Client: Which surface of this CBS domain protein does my minibinder cover?

The target reads: MGTASTTPSALRVSSVMQHPVVKLHETDSIQDAVDQLNENHVSALPVVNDDDQLVGILTVTDLLRLVQDAEQSLEDRMTVYENCFWLTELIRDTLGNNEVTTAMSSKPVTAKPDDPLQRVANLMLDHQVHHIPITTEGKQLVGMVSSVDFVRLAATPA

The starting binder reads: MLKFIDLPEGVDKKVKLSPNSPREVEVIALIEMEGEGILFGVAIHEGKLYVYLVRIEDGKIKSFPLFVASEIDDPAITEFSEALLEDLEEYLNQ

Here is the predicted structure of the unmutated complex.
């Protein structure tokens, strides 16, 4: 006498992903990215080319890393000089005019709309990332799942 | 379909507070999203509720921080966090 198996109700990524997706273009500047991150109150934006194919993801962490690298470069040169003006100029030159592609993660971890949600959870755990762009065949960007989306799903009444 | 489950005996319950912190905290409860195979870990640090995505591996909790309740300005998450705190208190007092 076996236990009857209940039909699993595995949620699919397409049912929880954010769409339409706020995104950056690969030729956008870091200044544009900061404006978009702030305007949309998000910590990451997918980056696409002219064909809406995903080419990367830009996160606040990426921007902080860029600032840290700029400070390290200036620090190396400033073994001769101590001047806050040099630090400010380097940061401005590094952040403001550079394309997002210089700071972004160019091989983001992705998932498909038809994937079970558990796969996204495992990708976040295994790769320690908060955002998973959702693509179809040919890297066409169709959505994004954030770690907050898991909580929002759990908090939503059935 | 969230369900508290018992912390397994002999599992190291310490996890990093955040990826960039050397500080560790203890997971005090586990919550399963039934039917989805997704597990959350809960910790309290400095009066704040921390929620982690977790998996138990090799006698340890592998964790990924999802949110800190007081740091997300989302009404649905706030309501969830308050309900979770009530349920957590009830669970821990059993």
């Amino acid at each position: 006498m076996g236990t009857a198996s209940t039909t699993p109700s595995a949620l699919r990524v397409s049912s929880v992903m954010q769409h339409p997706v706020v995104k950056l273009h690969e030729t956008d500047s870091i200044q544009d990215a900061v404006d978009q991150l702030n305007e949309n109150h998000v910590s990451a934006l997918p980056v696409v080319n002219d064909d809406d194919q995903l080419v990367g993801i830009l996160t606040v962490t990426d921007l902080l890393r860029l600032v840290q690298d700029a400070e390290q470069s200036l620090e190396d040169r400033m073994t001769v000089y101590e001047n806050c003006f040099w630090l400010t100029e380097l940061i401005r030159d590094t952040l403001g005019n550079n394309e997002v592609t210089t700071a972004m993660s160019s091989k983001p971890v992705t998932a498909k709309p038809d994937d079970p949600l558990q796969r996204v959870a495992n990708l976040m755990l295994d790769h320690q990332v908060h955002h998973i762009p959702i693509t179809t065949e040919g890297k066409q960007l169709v959505g994004m799942v954030s770690s907050v989306d898991f909580v929002r799903l759990a908090a939503t009444p059935a | 379909m969230l369900k508290f489950i018992d912390l397994p005996e002999g599992v190291d319950k310490k996890v990093k507070l955040s990826p960039n912190s050397p500080r560790e905290v203890e997971v005090i409860a586990l919550i399963e999203m039934e039917g989805e195979g997704i597990l959350f870990g809960v910790a309290i640090h400095e009066g704040k509720l921390y929620v982690y995505l977790v998996r138990i591996e090799d006698g340890k909790i592998k964790s990924f921080p999802l949110f800190v309740a007081s740091e997300i300005d989302d009404p649905a998450i706030t309501e969830f966090s308050e309900a979770l705190l009530e349920d957590l208190e009830e669970y821990l007092n059993q």

Consultant: Mainly two helical stretches of the target, around Ala121 and Val151, plus the loops holding Leu11 and His130. The structures and outcomes here are unverified computed predictions, not measurements. Each mutant carries its swaps on the best design so far.

Client: Hypothetically, would Leu53Phe/Phe80Leu make the binder worse at binding or better?

Consultant: Neither, by prediction, so both are left out. On its strand, Phe53 keeps target Ala121 and trades Leu125 for Met124 and Phe150. In the binder's helix, the smaller Leu80 retains target Ala154 and Ala155 but loses Val151.

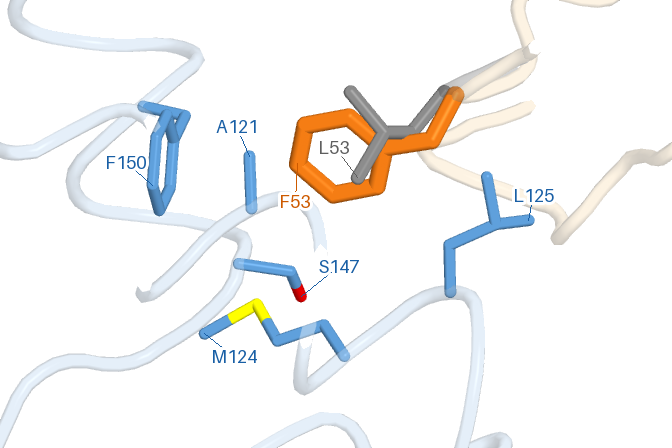
Leu53Phe near target Ala121, Met124, Leu125 and Phe150, with the old side chain gray, the new one orange and target residues blue. Only one of the repeated predictions is pictured each time, with dashes for its possible hydrogen bonds; the discussion ignores those that don't recur across predictions.

Client: Can you tell me whether Ala69Gln/Ala83Lys damages the interface?

Consultant: No, it is predicted to benefit binding, and both swaps are kept. Neither the loop position, 69, nor the helix position, 83, touches the target steadily before or after, so contacts don't explain the gain.

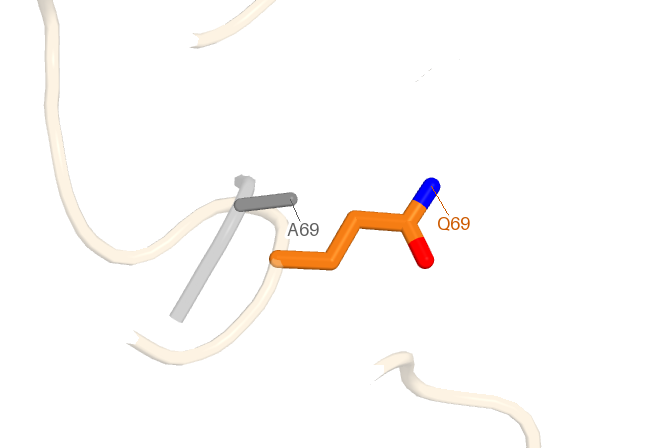
Ala69Gln, with no target residue close enough to draw.

Client: Predict the consequence of Met1Glu for target engagement.

Consultant: Probably no change, so Met1 stays. Neither side chain finds a steady partner from the binder's tip.

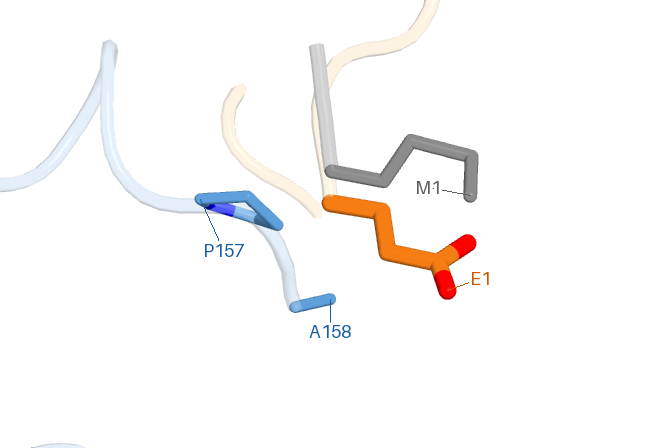
Met1Glu with target Pro157 and Ala158.

Client: Evaluate the effect of Phe64Asn on affinity.

Consultant: Predicted affinity increases, and Asn64 is carried forward. On this binder strand, phenylalanine lay against target Met124, Leu125, Gln128, Val129 and His130. Asparagine instead hydrogen-bonds to His130 and the backbone of Met124 and Val129. I infer that a small amide satisfies polar groups that the ring could only cover.

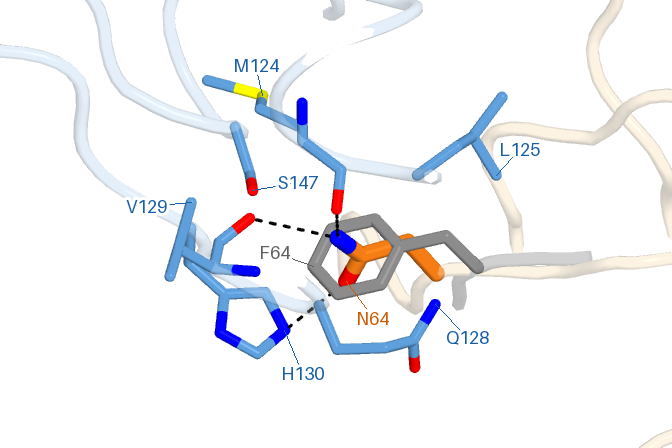
Phe64Asn among target Met124, Leu125, Gln128, Val129 and His130.

Client: Would Glu36Phe/Ala76Gly make binding worse or better?

Consultant: Worse, as modelled, so it is dropped. Loop residue 36 still touches target Leu11 but loses its hydrogen bond to that backbone. Position 76 has no steady contact either way, though glycine may loosen the binder's helix. Either swap could be responsible.

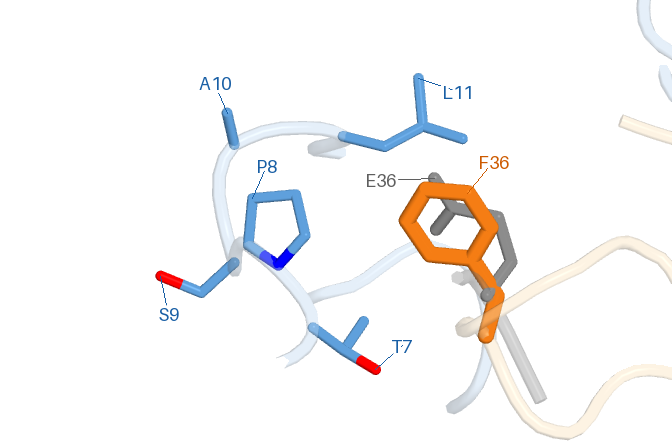
Glu36Phe beside target Ala10 and Leu11.

Client: Does Gly35Leu/Leu53Tyr damage the interface?

Consultant: Yes, predicted binding suffers badly, and the pair is discarded. Loop position 35 only grazes the target with either residue. Tyr53 trades target Leu125 for Phe150, the binder shifts, and its Leu2 and Ile38 lose target Ala154 and Leu117, respectively. Phenylalanine at 53 was tolerated in another pairing, so I suspect a poorly accommodated hydroxyl or the lost flexibility of glycine.

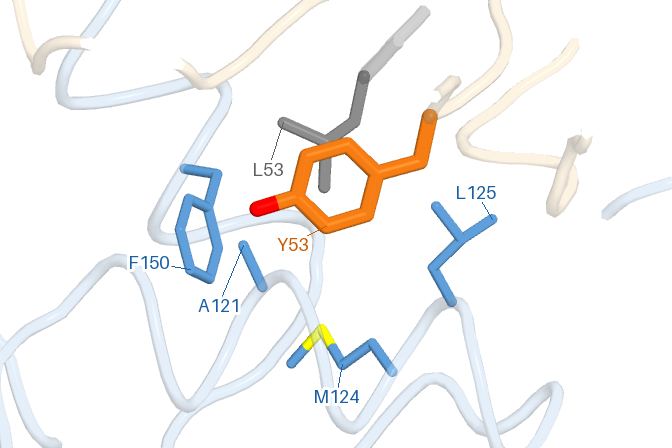
Leu53Tyr with target Ala121, Met124, Leu125 and Phe150.

Client: What would Leu2Lys/Ile72Val do to engagement?

Consultant: Probably nothing, and neither is kept. On the first strand, Lys2 replaces leucine's packing against target Ala154 with a hydrogen bond to its backbone. Loop position 72 stays out of steady contact. Binder Leu66 gains target Phe150 while Met33 and Ile38 lose some packing, so gains and losses may cancel.

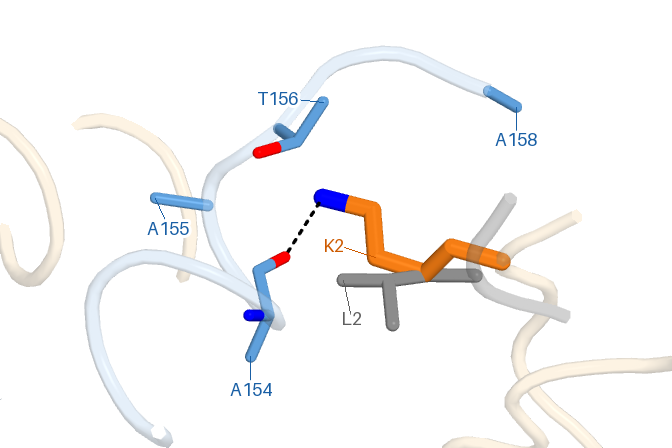
Leu2Lys near target Ala154 and Ala155.

Client: How does Ile72Thr/Ile77Leu affect affinity?

Consultant: No discernible effect is predicted, so both isoleucines remain. In the binder's helix, Leu77 rests on target Val151, which isoleucine only brushed, while Thr72 finds no steady partner. The closer fit brings no evident reward.

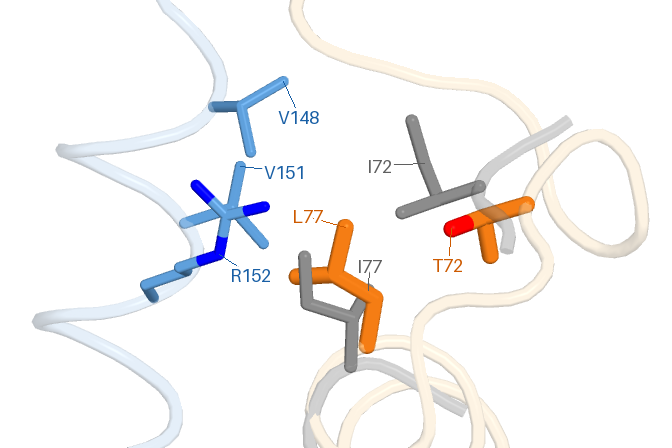
Ile72Thr/Ile77Leu with target Val148, Val151 and Arg152.

Client: Would binding be better or worse with Glu36Trp/Gly37Asn?

Consultant: Neither, the predictions say, so this loop stays as it is. Trp36 gives up the hydrogen bond to target Leu11 but spreads across Leu11, Phe150, Leu153 and Ala154. Asn37 preserves the backbone hydrogen bond to target Gln118 and adds packing there. The binder shifts, and its Leu2 and Met33 lose target Ala154 and Leu153, respectively. The new nonpolar contact may merely offset the losses.

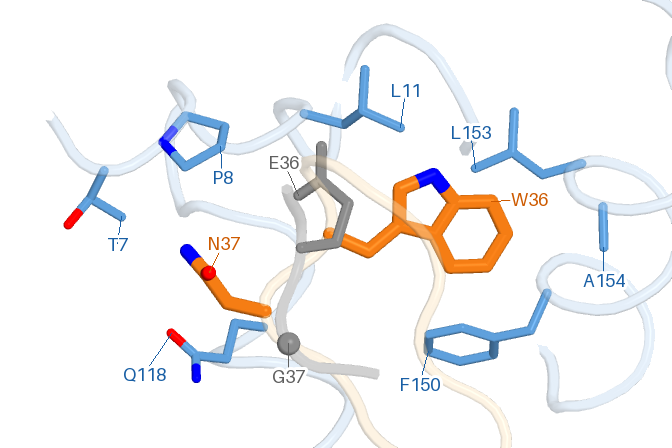
Glu36Trp/Gly37Asn with target Leu11, Gln118, Phe150, Leu153 and Ala154.

Client: Can you tell whether Asn64Phe/Leu66Ala harms the interface?

Consultant: Yes, modelled binding suffers, so it is set aside. Phe64 lies against the target's loop again, without asparagine's hydrogen bonds. Along the same strand, Ala66 only skims target Ser147, where leucine packed. Position 64 is the likelier cause, since this reverses a swap that helped on its own.

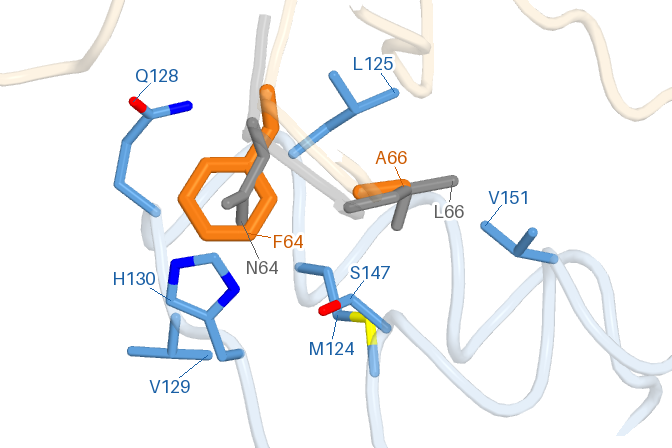
Asn64Phe/Leu66Ala with target Met124, Val129, His130, Ser147 and Val151.

Client: Predict how Arg55Asn/Ala76Gly changes engagement.

Consultant: It is probably weaker, and neither swap is kept. On its strand, Asn55 still hydrogen-bonds to target Asn122 and touches Leu125, but being neutral it loses arginine's salt bridge to Asp126. Gly76 just brushes target Ala155. The lost charge is a plausible cause, but both mutants containing Ala76Gly fare worse, so the glycine may contribute.

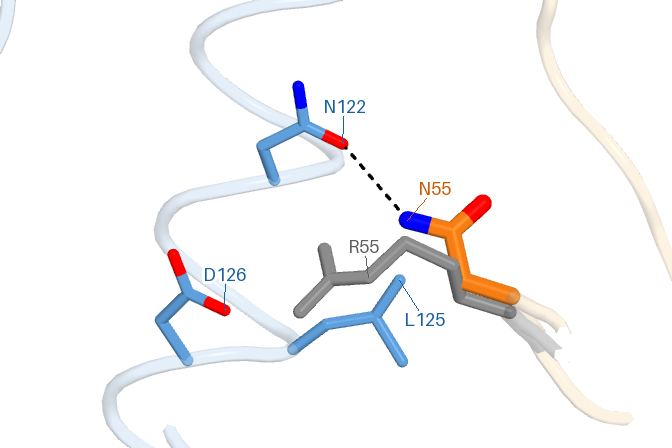
Arg55Asn with target Asn122, Leu125 and Asp126.

Client: Evaluate Leu66Ala/Ile72Glu for affinity.

Consultant: Computed affinity is about the same, so the best design so far stands. Ala66 reaches target Ser147 as leucine did, Glu72 makes no steady contact, and binder Leu53 gains target Phe150. Alanine's tolerance here further suggests that position 64 drove the loss with Asn64Phe/Leu66Ala.

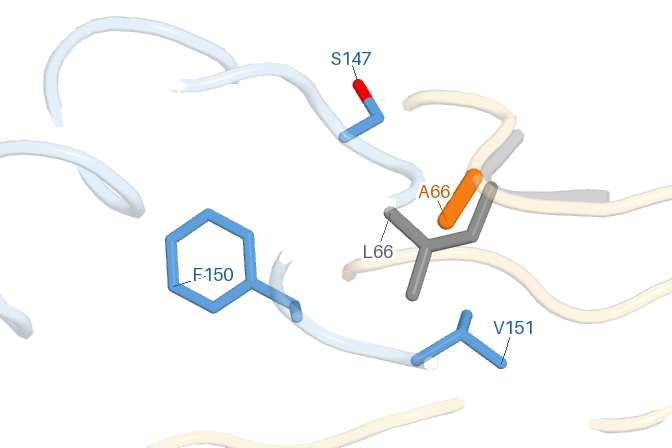
Leu66Ala with target Ser147, Phe150 and Val151.

Client: Hypothetically, would Lys13Arg/Ser70Gly weaken or strengthen binding?

Consultant: Strengthen it, by prediction, and both are carried forward. These loop positions lack steady target contact before and after. The binder shifts and its Phe80 loses target Val151, but the contacts offer no reason for the gain.

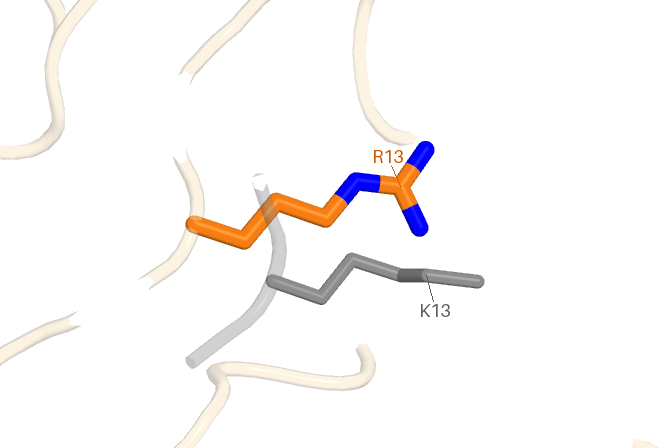
Lys13Arg, with no target residue near enough to show.

Client: Would Asp74Asn/Phe80Ile damage the interface?

Consultant: Yes, binding is expected to suffer, so both are dropped. In a binder loop, neutral Asn74 loses aspartate's salt bridge to target Arg152. Ile80 keeps target Ala155 and gains Val151 and Arg152, but both it and binder Met33 lose Ala154. I suspect the missing charge, though β-branched isoleucine may also suit the helix poorly.

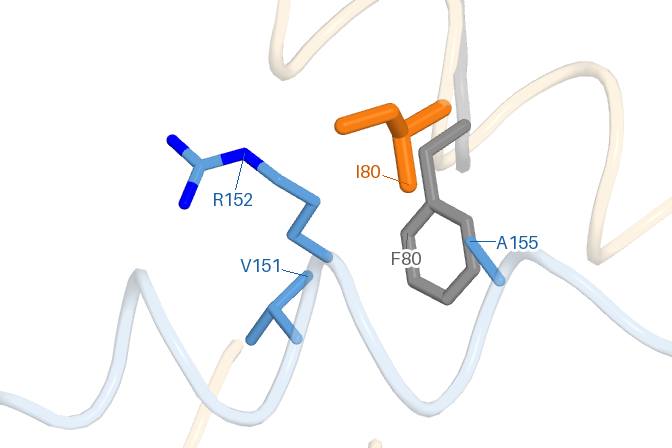
Phe80Ile with target Val151, Arg152 and Ala155, the old binder overlaid on the new pose.

Client: What follows from Asn64His/Phe67Ser for engagement?

Consultant: Probably weaker engagement, so neither is kept. His64 lies against the target's loop and retains the hydrogen bond to the Val129 backbone, but loses those to Met124 and His130. On the same binder strand, small, polar Ser67 hardly reaches target Val151, which phenylalanine covered. Either loss could matter.

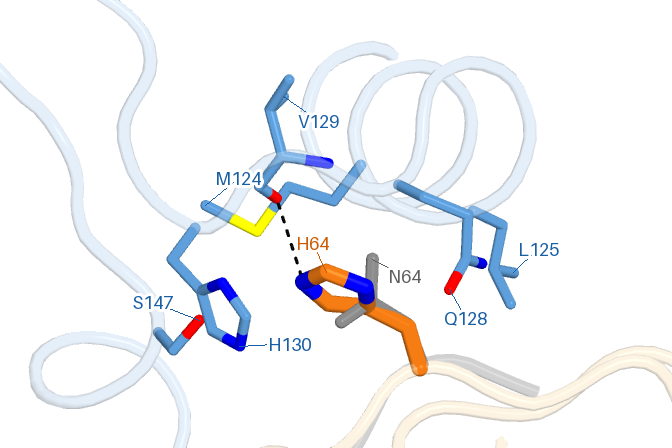
Asn64His among target Met124, Leu125, Gln128, Val129 and His130.

Client: Which design is best overall?

Consultant: The one carrying Lys13Arg/Phe64Asn/Ala69Gln/Ser70Gly/Ala83Lys. It is predicted to bind far better than the start, with a confidently modelled interface.

Its sequence is: MLKFIDLPEGVDRKVKLSPNSPREVEVIALIEMEGEGILFGVAIHEGKLYVYLVRIEDGKIKSNPLFVQGEIDDPAITEFSEKLLEDLEEYLNQ

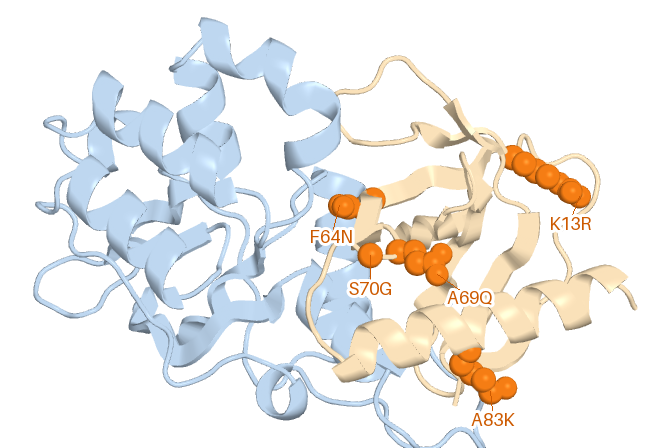
The final complex, with the target pale blue, the binder pale orange and side chains that differ from the start as orange spheres.

Client: So what does this target want from a binder?

Consultant: The predictions most clearly favor a small amide at binder position 64, hydrogen-bonding to the target's Met124 and Val129 backbone and to His130. Mutants placing a ring there fare worse.

They also favor nonpolar cover. Binder Ile38 and Leu53 lie on the target helix around Ala121, while Phe67 and Ile77 meet target Val151, and Leu2, Met33 and Phe80 meet Ala154. Extra bulk at 36 or 53 brings no evident gain.

Around that patch, the favored design pairs binder Arg55 and Lys62 with target Asp126, and binder Asp74 with target Arg152. Binder Glu36, Gly37 and Ser63 hydrogen-bond to target Leu11, Gln118 and Gln128, respectively. Positions 66 and 72 look tolerant, and the retained swaps at 13, 69, 70 and 83 help as pairs for unexplained reasons.

The predictions argue most strongly against Gly35Leu/Leu53Tyr. They also discourage neutralizing 55 or 74, shrinking 67, and placing phenylalanine at 36, glycine at 76 or isoleucine at 80, though each of these is seen only alongside another swap.